# Antibody Fv variants against a ParE-like toxin domain-containing protein

Target, a ParE-like toxin domain-containing protein: MESRTTHSFRSAFAALPQEIQIRAQRAYHLFREDPGHPSLRFKKVAGLEKLYSVRIGLGYRALGVLEGSTIIWFWIGSHADYDRLI

Starting Fv, with VH and VL each numbered sequentially: VH: EVQLVESGGGVVQPGGSLRLSCAASGFTVSDANMHWVRQAPGKGLEWVSVIKYDEGEKYYADSVKGRFSISRDDSKNSLYLQMNSLRTEDTALYYCAKLTLSIQEGNGKLETRLEVWGQGTTVTVSS VL: QSVLTQPPSASGTPGQRVTISCSGSSSNIGSFDVNWYQQLPGTAPKLLIYSNNIRASGVPDRFSGSKSGTSASLAISGLQSEDEADYYCAAPGPHGSEVFGGGTKLTVL

The two are predicted to dock like this:
Amino acid sequence: MESRTTHSFRSAFAALPQEIQIRAQRAYHLFREDPGHPSLRFKKVAGLEKLYSVRIGLGYRALGVLEGSTIIWFWIGSHADYDRLI
Amino acid sequence: EVQLVESGGGVVQPGGSLRLSCAASGFTVSDANMHWVRQAPGKGLEWVSVIKYDEGEKYYADSVKGRFSISRDDSKNSLYLQMNSLRTEDTALYYCAKLTLSIQEGNGKLETRLEVWGQGTTVTVSS
Amino acid sequence: QSVLTQPPSASGTPGQRVTISCSGSSSNIGSFDVNWYQQLPGTAPKLLIYSNNIRASGVPDRFSGSKSGTSASLAISGLQSEDEADYYCAAPGPHGSEVFGGGTKLTVL
């Protein structure tokens, strides 16, 4: 599975605390090797076609849209923000 | 076509109980965040409760916490609001509503809104 | 405590432009999108505007929304008698709750 990011994702990522950035980079590397890894909790978000969630850890999540065999990560943020919207 | 139809309203004395129902069609009720919103006579809209699509987490407005219980039944594709220890200030028209979530093209922005509403069912709490 | 503040009423004559304000804070309008709902007399609320400025399906283009800082605005141009209704702004609250403004009753004179 190919993995890409949007400009908005990269801007939000850059604004995160450095500890979270490091954790997100580990999660991204792990996702490219094994998207099924239990720590990622990679799952479809119900109610939307092709929308997926992964756990970053430390109270953070990322969202992506699956287009064919490529996932495009467009959102990263706190679980509190995730929970407020989803 | 997505539709929501409420029922179960009526007249009840303070301290009484009622169970409201909301029949959903055109979508699976457990696939969306489902809400109850109420409107007292001559007043504005007040959010009451949500049950989340995923694990069914339930949240309540402070004014009803401990007295009201939201639930759903996937086999009947229905949402419920159990209302206990009713007070005169609970008198209102009760709506169920479905949250719609979409992703804005071009920038990936999440968009949420209460897009589908039922017609409402009236609850009157009086002695 | 209505977190979102709207004027309780507004009025205009047919053909005029009317605006309805919605004031919030950095924790709601400042951070999240605003939706607008129309409630015609005796009917359920109907989604009018979402994501600050996107019209819902079937909504005429004389309705528009905007957001700046911690405030949002609904504008109705070319006002018509059928626009007489209650209008509510709303934003996401904690845990997927919804926060409504107090509502504005629009009278078409």
């Amino acid at each position: 599975m190919e993995s890409r990011t949007t400009h908005s994702f990269r801007s939000a990522f850059a604004a995160l605390p450095q500890e979270i950035q490091i954790r997100a980079q580990r999660a991204y590397h792990l996702f490219r090797e094994d998207p099924g890894h239990p720590s990622l909790r990679f799952k479809k978000v119900a109610g939307l076609e092709k929308l997926y969630s992964v756990r970053i850890g430390l109270g953070y999540r990322a969202l992506g849209v699956l287009e064919g065999s490529t996932i495009i990560w467009f959102w990263i943020g706190s679980h509190a923000d995730y929970d407020r919207l989803i | 076509e997505v539709q929501l139809v409420e029922s179960g309203g009526g007249v009840v004395q303070p301290g009484g109980s009622l169970r409201l129902s909301c029949a959903a069609s055109g979508f699976t009720v457990s696939d969306a965040n489902m809400h109850w919103v109420r409107q007292a006579p001559g007043k504005g809209l007040e959010w009451v409760s949500v049950i989340k699509y995923d694990e069914g987490e339930k949240y309540y407005a402070d004014s009803v916490k401990g007295r009201f219980s939201i639930s759903r039944d996937d086999s009947k594709n229905s949402l419920y609001l159990q209302m206990n220890s009713l007070r005169t200030e609970d008198t209102a028209l009760y709506y169920c509503a479905k949250l719609t979530l979409s992703i804005q093209e071009g920038n990936g922005k999440l968009e949420t809104r209460l897009e589908v509403w039922g017609q409402g069912t009236t609850v009157t709490v009086s002695s | 405590q209505s977190v979102l503040t709207q004027p309780p009423s507004a009025s205009g004559t047919p053909g005029q432009r009317v605006t309805i304000s919605c004031s919030g804070s950095s924790s709601n309008i400042g951070s999240f999108d605003v939706n607008w709902y129309q409630q015609l007399p005796g009917t359920a609320p109907k989604l009018l505007i979402y994501s600050n400025n996107i019209r819902a399906s079937g909504v005429p283009d004389r309705f528009s929304g905007s957001k700046s800082g911690t405030s949002a605005s609904l504008a109705i141009s070319g006002l018509q008698s059928e626009d007489e209704a209650d209008y509510y702004c709303a934003a996401p609250g904690p845990h997927g709750s919804e926060v409504f403004g107090g509502g504005t009753k629009l009278t078409v004179l």

All structures and binding changes described here were computed predictions rather than measurements.

Variant 1. VH E57R/VL I54K replaced two residues that had no stable contact with the target. The predicted consequence was strengthened binding, and this variant became the parent. VH R57 formed a salt bridge with target D83, while VL K54 remained unengaged. Reversing a negative charge near an aspartate was the likeliest benefit, although neither replacement was tested alone.

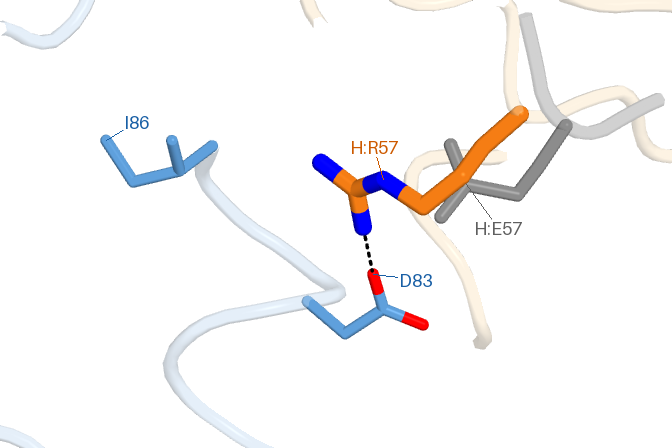
VH E57R beside target D83 and I86, with the old side chain gray, the new one orange and target residues blue. Throughout, dashed lines are the polar contacts of just the one model drawn; the text counts only contacts that most of the models share.

Variant 2. VH I103L/G108F changed an isoleucine lying against target L48 and F74 and a glycine that grazed F74. The modelled outcome was improved engagement, and both replacements were carried forward. VH L103 met target V65 and F74, and VH F108 covered target T6, V65, I72 and F74. Burying this largely hydrophobic surface probably outweighed the contacts lost by VH N107 and L110.

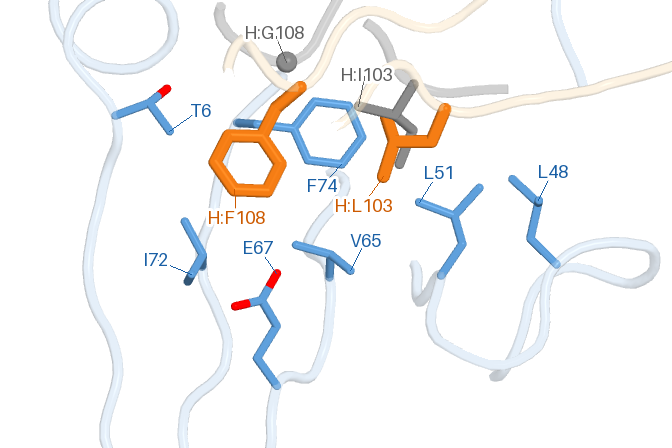
VH I103L/G108F with target T6, L48, V65, I72 and F74.

Variant 3. VH R57V/L103F replaced the arginine paired with target D83 and the leucine on target V65 and F74. The variant was a weaker predicted binder than the parent and was dropped. VH F103 additionally reached target L48 and L51, but VH V57 found no partner. Losing the salt bridge may have cost more than the extra packing returned.

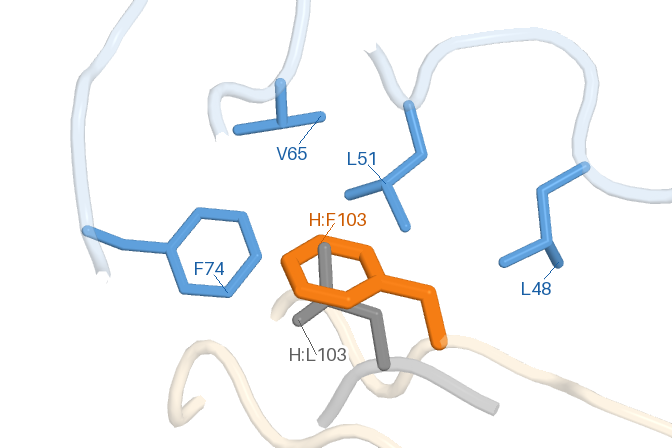
VH L103F with target L48, L51, V65 and F74.

Variant 4. VH L101I/S102V altered a leucine touching target L48 and I86 and a serine that brushed L48. It yielded a looser binder in the prediction, so the parent stayed. The new residues had the same partners as the old, leaving the loss unexplained by contacts.

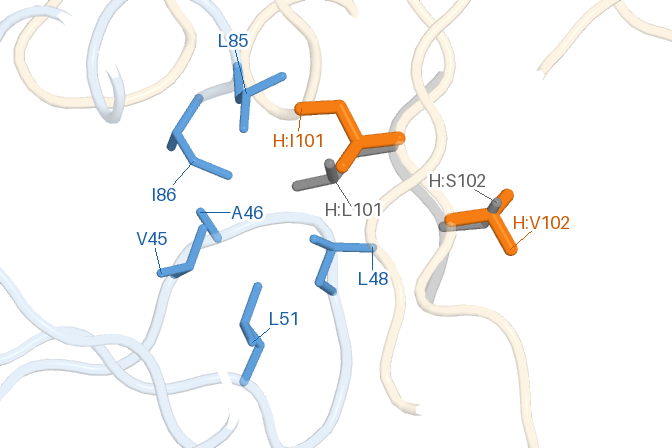
VH L101I/S102V near target L48 and I86.

Variant 5. VH Y53I/L110Y exchanged the tyrosine resting on target V45, A46 and I86 and the leucine on target F74. The computed consequence was greatly weakened binding, and the pair was discarded. No reliable binding arrangement emerged, so the new contacts were unknown. Removing one aromatic ring or crowding the interface with another could each have been responsible.

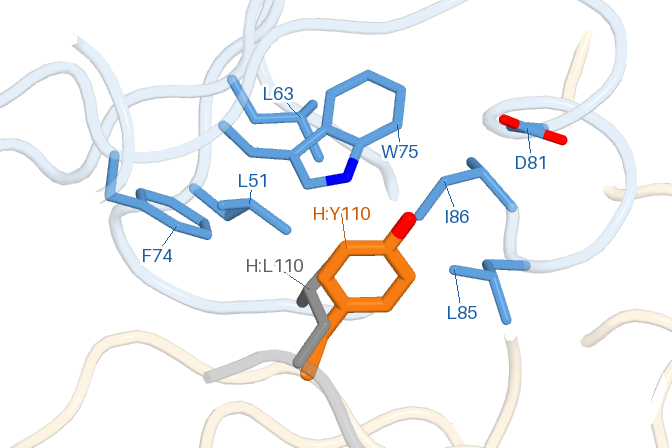
VH L110Y among target L51, L63, F74 and L85.

Variant 6. VH F108L/VL P94Y replaced the phenylalanine covering target T6, V65, I72 and F74 and a proline against target R84. Predicted engagement was essentially unchanged, and the parent was retained. VH L108 kept target I72 and F74, and VL Y94 still met target R84. A smaller hydrophobic residue seemed adequate, though new contacts from VH L110 and VL S27 may have compensated.

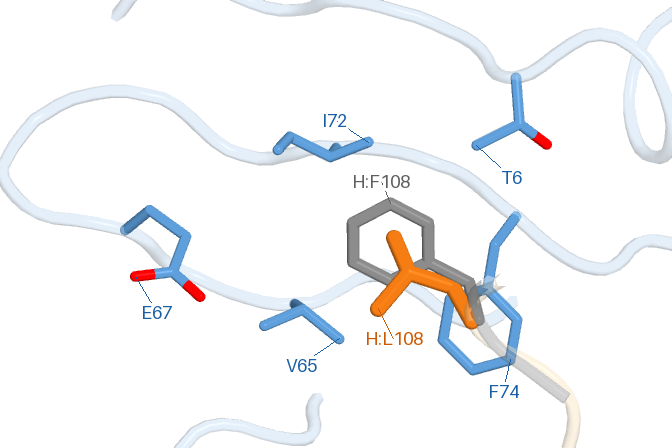
VH F108L with target T6, V65, I72 and F74.

Variant 7. VH L101M/T112M changed the leucine contacting target L48 and I86 and a threonine on target L85. This variant was modelled as a weaker binder and was set aside. VH M101 kept target L48 but lost I86, while VH M112 stayed on target L85. The cost of ordering two flexible methionines may have contributed.

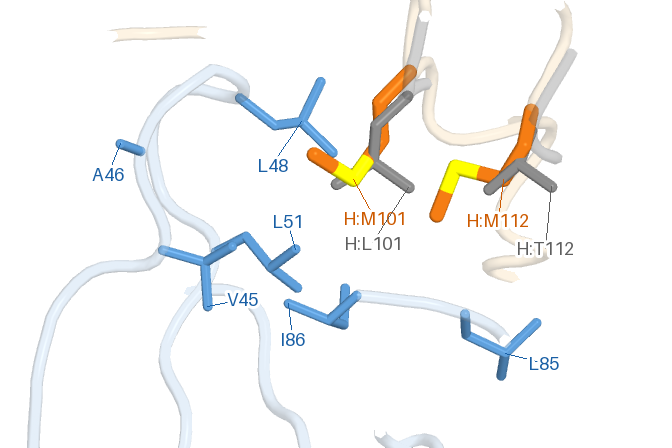
VH L101M/T112M near target L48, L85 and I86.

Variant 8. VL P92F/G96Q replaced a proline that lay against target R84 and hydrogen-bonded to it through its backbone, and a glycine bonded backbone to backbone with target D83. It yielded a tighter predicted binder, which became the parent. VL F92 kept the bond to target R84, and VL Q96 bonded to the backbone of target L85. VH K52 and R57 gained hydrogen bonds to the target I86 backbone, as did VH Y59 to target D83, while VH K52 and D54 lost salt bridges. This rearranged network around the target's C-terminal end plausibly explained the gain, which could not be assigned to either replacement.

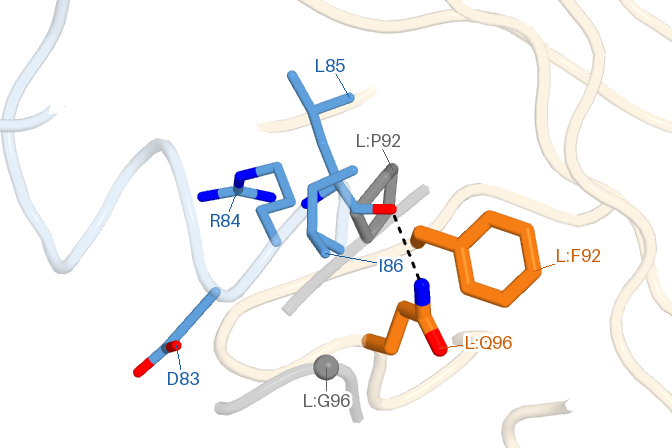
VL P92F/G96Q with target D83, R84, L85 and I86.

Variant 9. VH S102V/VL Q96I altered the serine skimming target L48 and the glutamine bonded to the target L85 backbone. Much weaker binding was the predicted consequence, and the parent stood. The complex was too uncertain for contacts to be read. Isoleucine's inability to form side-chain hydrogen bonds may have mattered, but VH S102V had also accompanied the loss in variant 4.

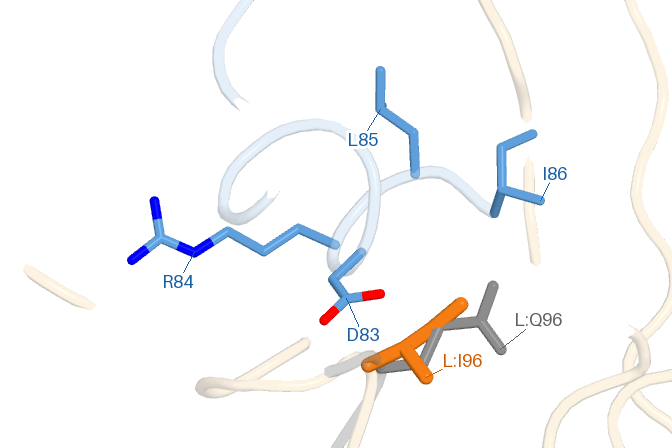
VL Q96I beside target D83 through I86.

Variant 10. VL G93L/Q96S changed a glycine in marginal contact with target R84 and the glutamine holding target L85. The computed outcome was a large loss of engagement, and neither replacement was kept. VL L93 made no lasting contact, VL S96 bonded to the target I86 backbone instead, and VH R57 lost its own bond there. Serine was perhaps too short to support the parent's network.

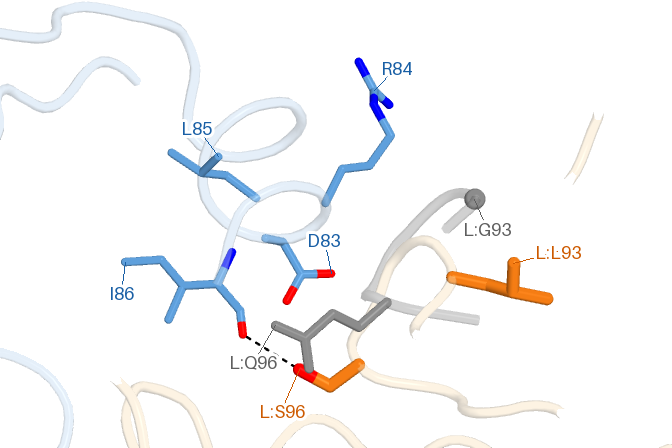
VL G93L/Q96S with target D83 through I86.

Variant 11. VH L103F/VL Q96L replaced the leucine on target V65 and F74 and the glutamine bonded to target L85. The variant was predicted to bind far more weakly than the parent, which remained. VH F103 again added target L48 and L51. VL L96 bonded backbone to backbone with target D83 and lay against R84, L85 and I86, but the bond to target L85 vanished, as did that from VH R57 to target I86. Added nonpolar contact apparently did not substitute for these bonds.

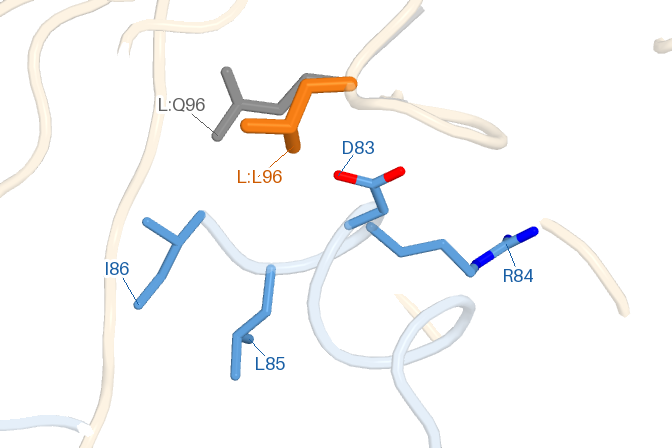
VL Q96L near target D83 through I86.

Variant 12. VH Q104E/L110R changed a glutamine without a consistent partner and the leucine against target F74. It yielded a far looser binder in the model and was not adopted. The Fv could not be placed with confidence. A charge beside the hydrophobic surface around target F74 was a plausible cause, though it was not tested alone.

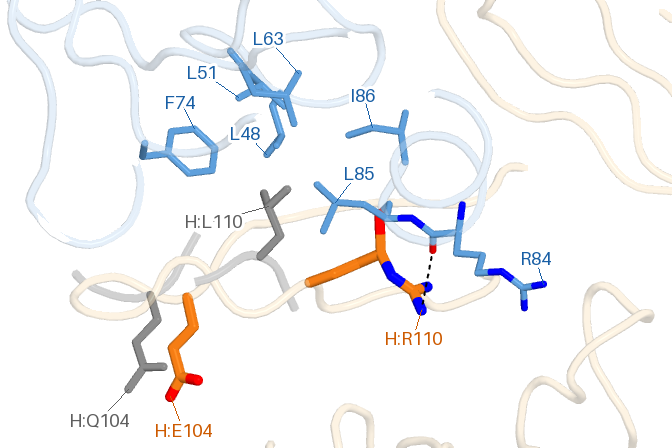
VH Q104E/L110R with target L48, L63, F74 and L85.

Variant 13. VH Y59R/L101D replaced the tyrosine hydrogen-bonded to target D83 and the leucine on target L48. The expected consequence was sharply weakened binding, leaving the parent in place. No dependable complex was obtained. Burying aspartate against a leucine would likely be costly, and losing the tyrosine may have added to that.

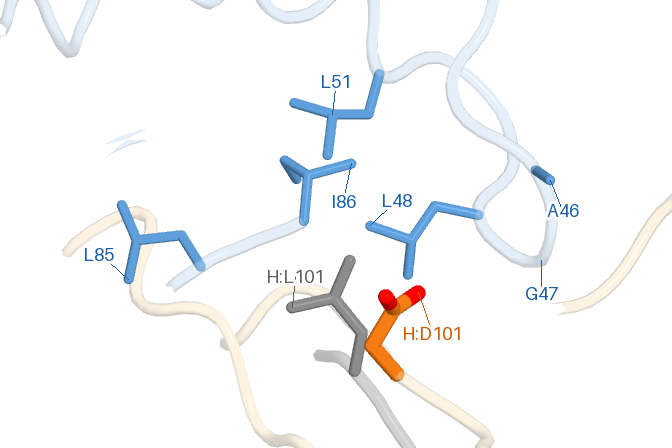
VH L101D among target A46, G47, L48 and L51.

Variant 14. VL H95G/Q96A shortened a histidine lightly touching target D83 and R84 and the glutamine bonded to target L85. The predicted outcome was a steep loss of engagement, and the variant was dropped. VL G95 had no stable contact, and VL A96 merely rested on target D83. Hydrogen bonds from VH R57 to target I86 and from VL F92 to target R84 also disappeared, suggesting that this loop supported its neighbours.

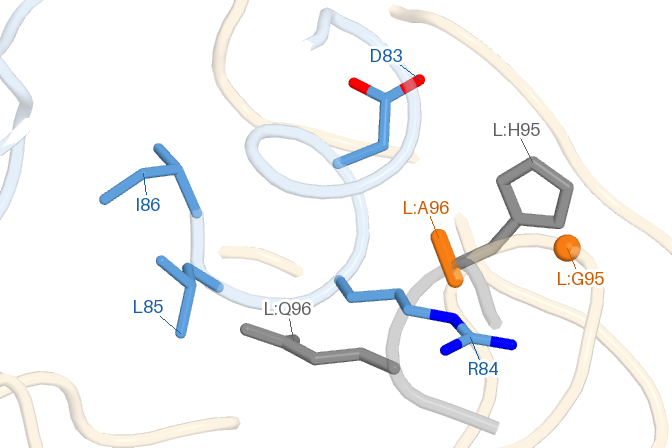
VL H95G/Q96A beside target D83 through I86.

Variant 15. VH L103I/F108E changed the two residues sharing target V65 and F74, the phenylalanine also spanning T6 and I72. The variant was a weaker computed binder and was not kept. VH I103 shifted to target L48 and L51, while VH E108 only grazed target T6 and F74. Glutamate probably suited this nonpolar patch poorly, and VH R57 and Y59 lost hydrogen bonds as well.

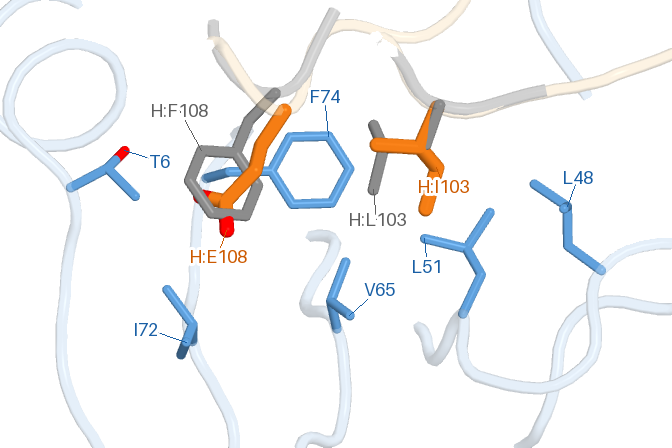
VH L103I/F108E with target T6, L48, L51, V65, I72 and F74.

The best design was variant 8, carrying VH E57R/I103L/G108F and VL I54K/P92F/G96Q. It was predicted to bind far better than the starting Fv, with a confidently modelled interface.

Final Fv: VH: EVQLVESGGGVVQPGGSLRLSCAASGFTVSDANMHWVRQAPGKGLEWVSVIKYDEGRKYYADSVKGRFSISRDDSKNSLYLQMNSLRTEDTALYYCAKLTLSLQEGNFKLETRLEVWGQGTTVTVSS VL: QSVLTQPPSASGTPGQRVTISCSGSSSNIGSFDVNWYQQLPGTAPKLLIYSNNKRASGVPDRFSGSKSGTSASLAISGLQSEDEADYYCAAFGPHQSEVFGGGTKLTVL

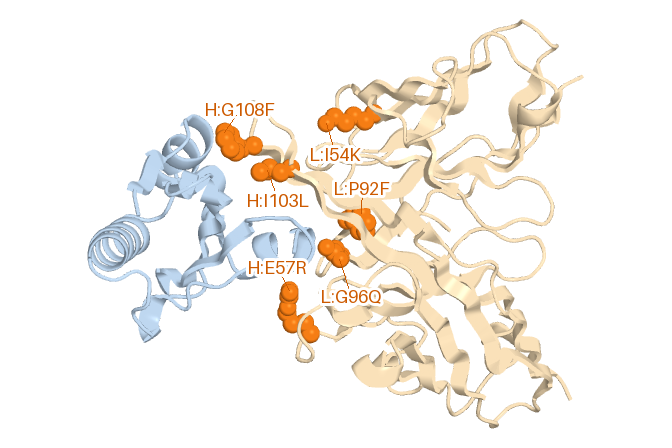
The final complex, with the target pale blue, the binder pale orange and side chains that differ from the start as orange spheres.

The predictions favored hydrophobic cover over the target's strands and nearby loops. This meant phenylalanine, or possibly leucine, at VH 108 over target I72 and F74, leucines at VH 103 and 110 around target F74, leucine at VH 101 on target L48, and tyrosine at VH 53 on target V45, A46 and I86. Along target D83 to I86, they favored polar partners: a positive VH R57 for the aspartate, and hydrogen bonds from VH K52, VH Y59, VL Q96 and the VL F92 backbone.

They disfavored charges at VH 101, 108 and 110, and even conservative replacements at VH 101. Every variant that gave up VL Q96 fared far worse, including one that added packing. Because replacements always came in pairs, these preferences remained inferences, best supported where several variants agreed.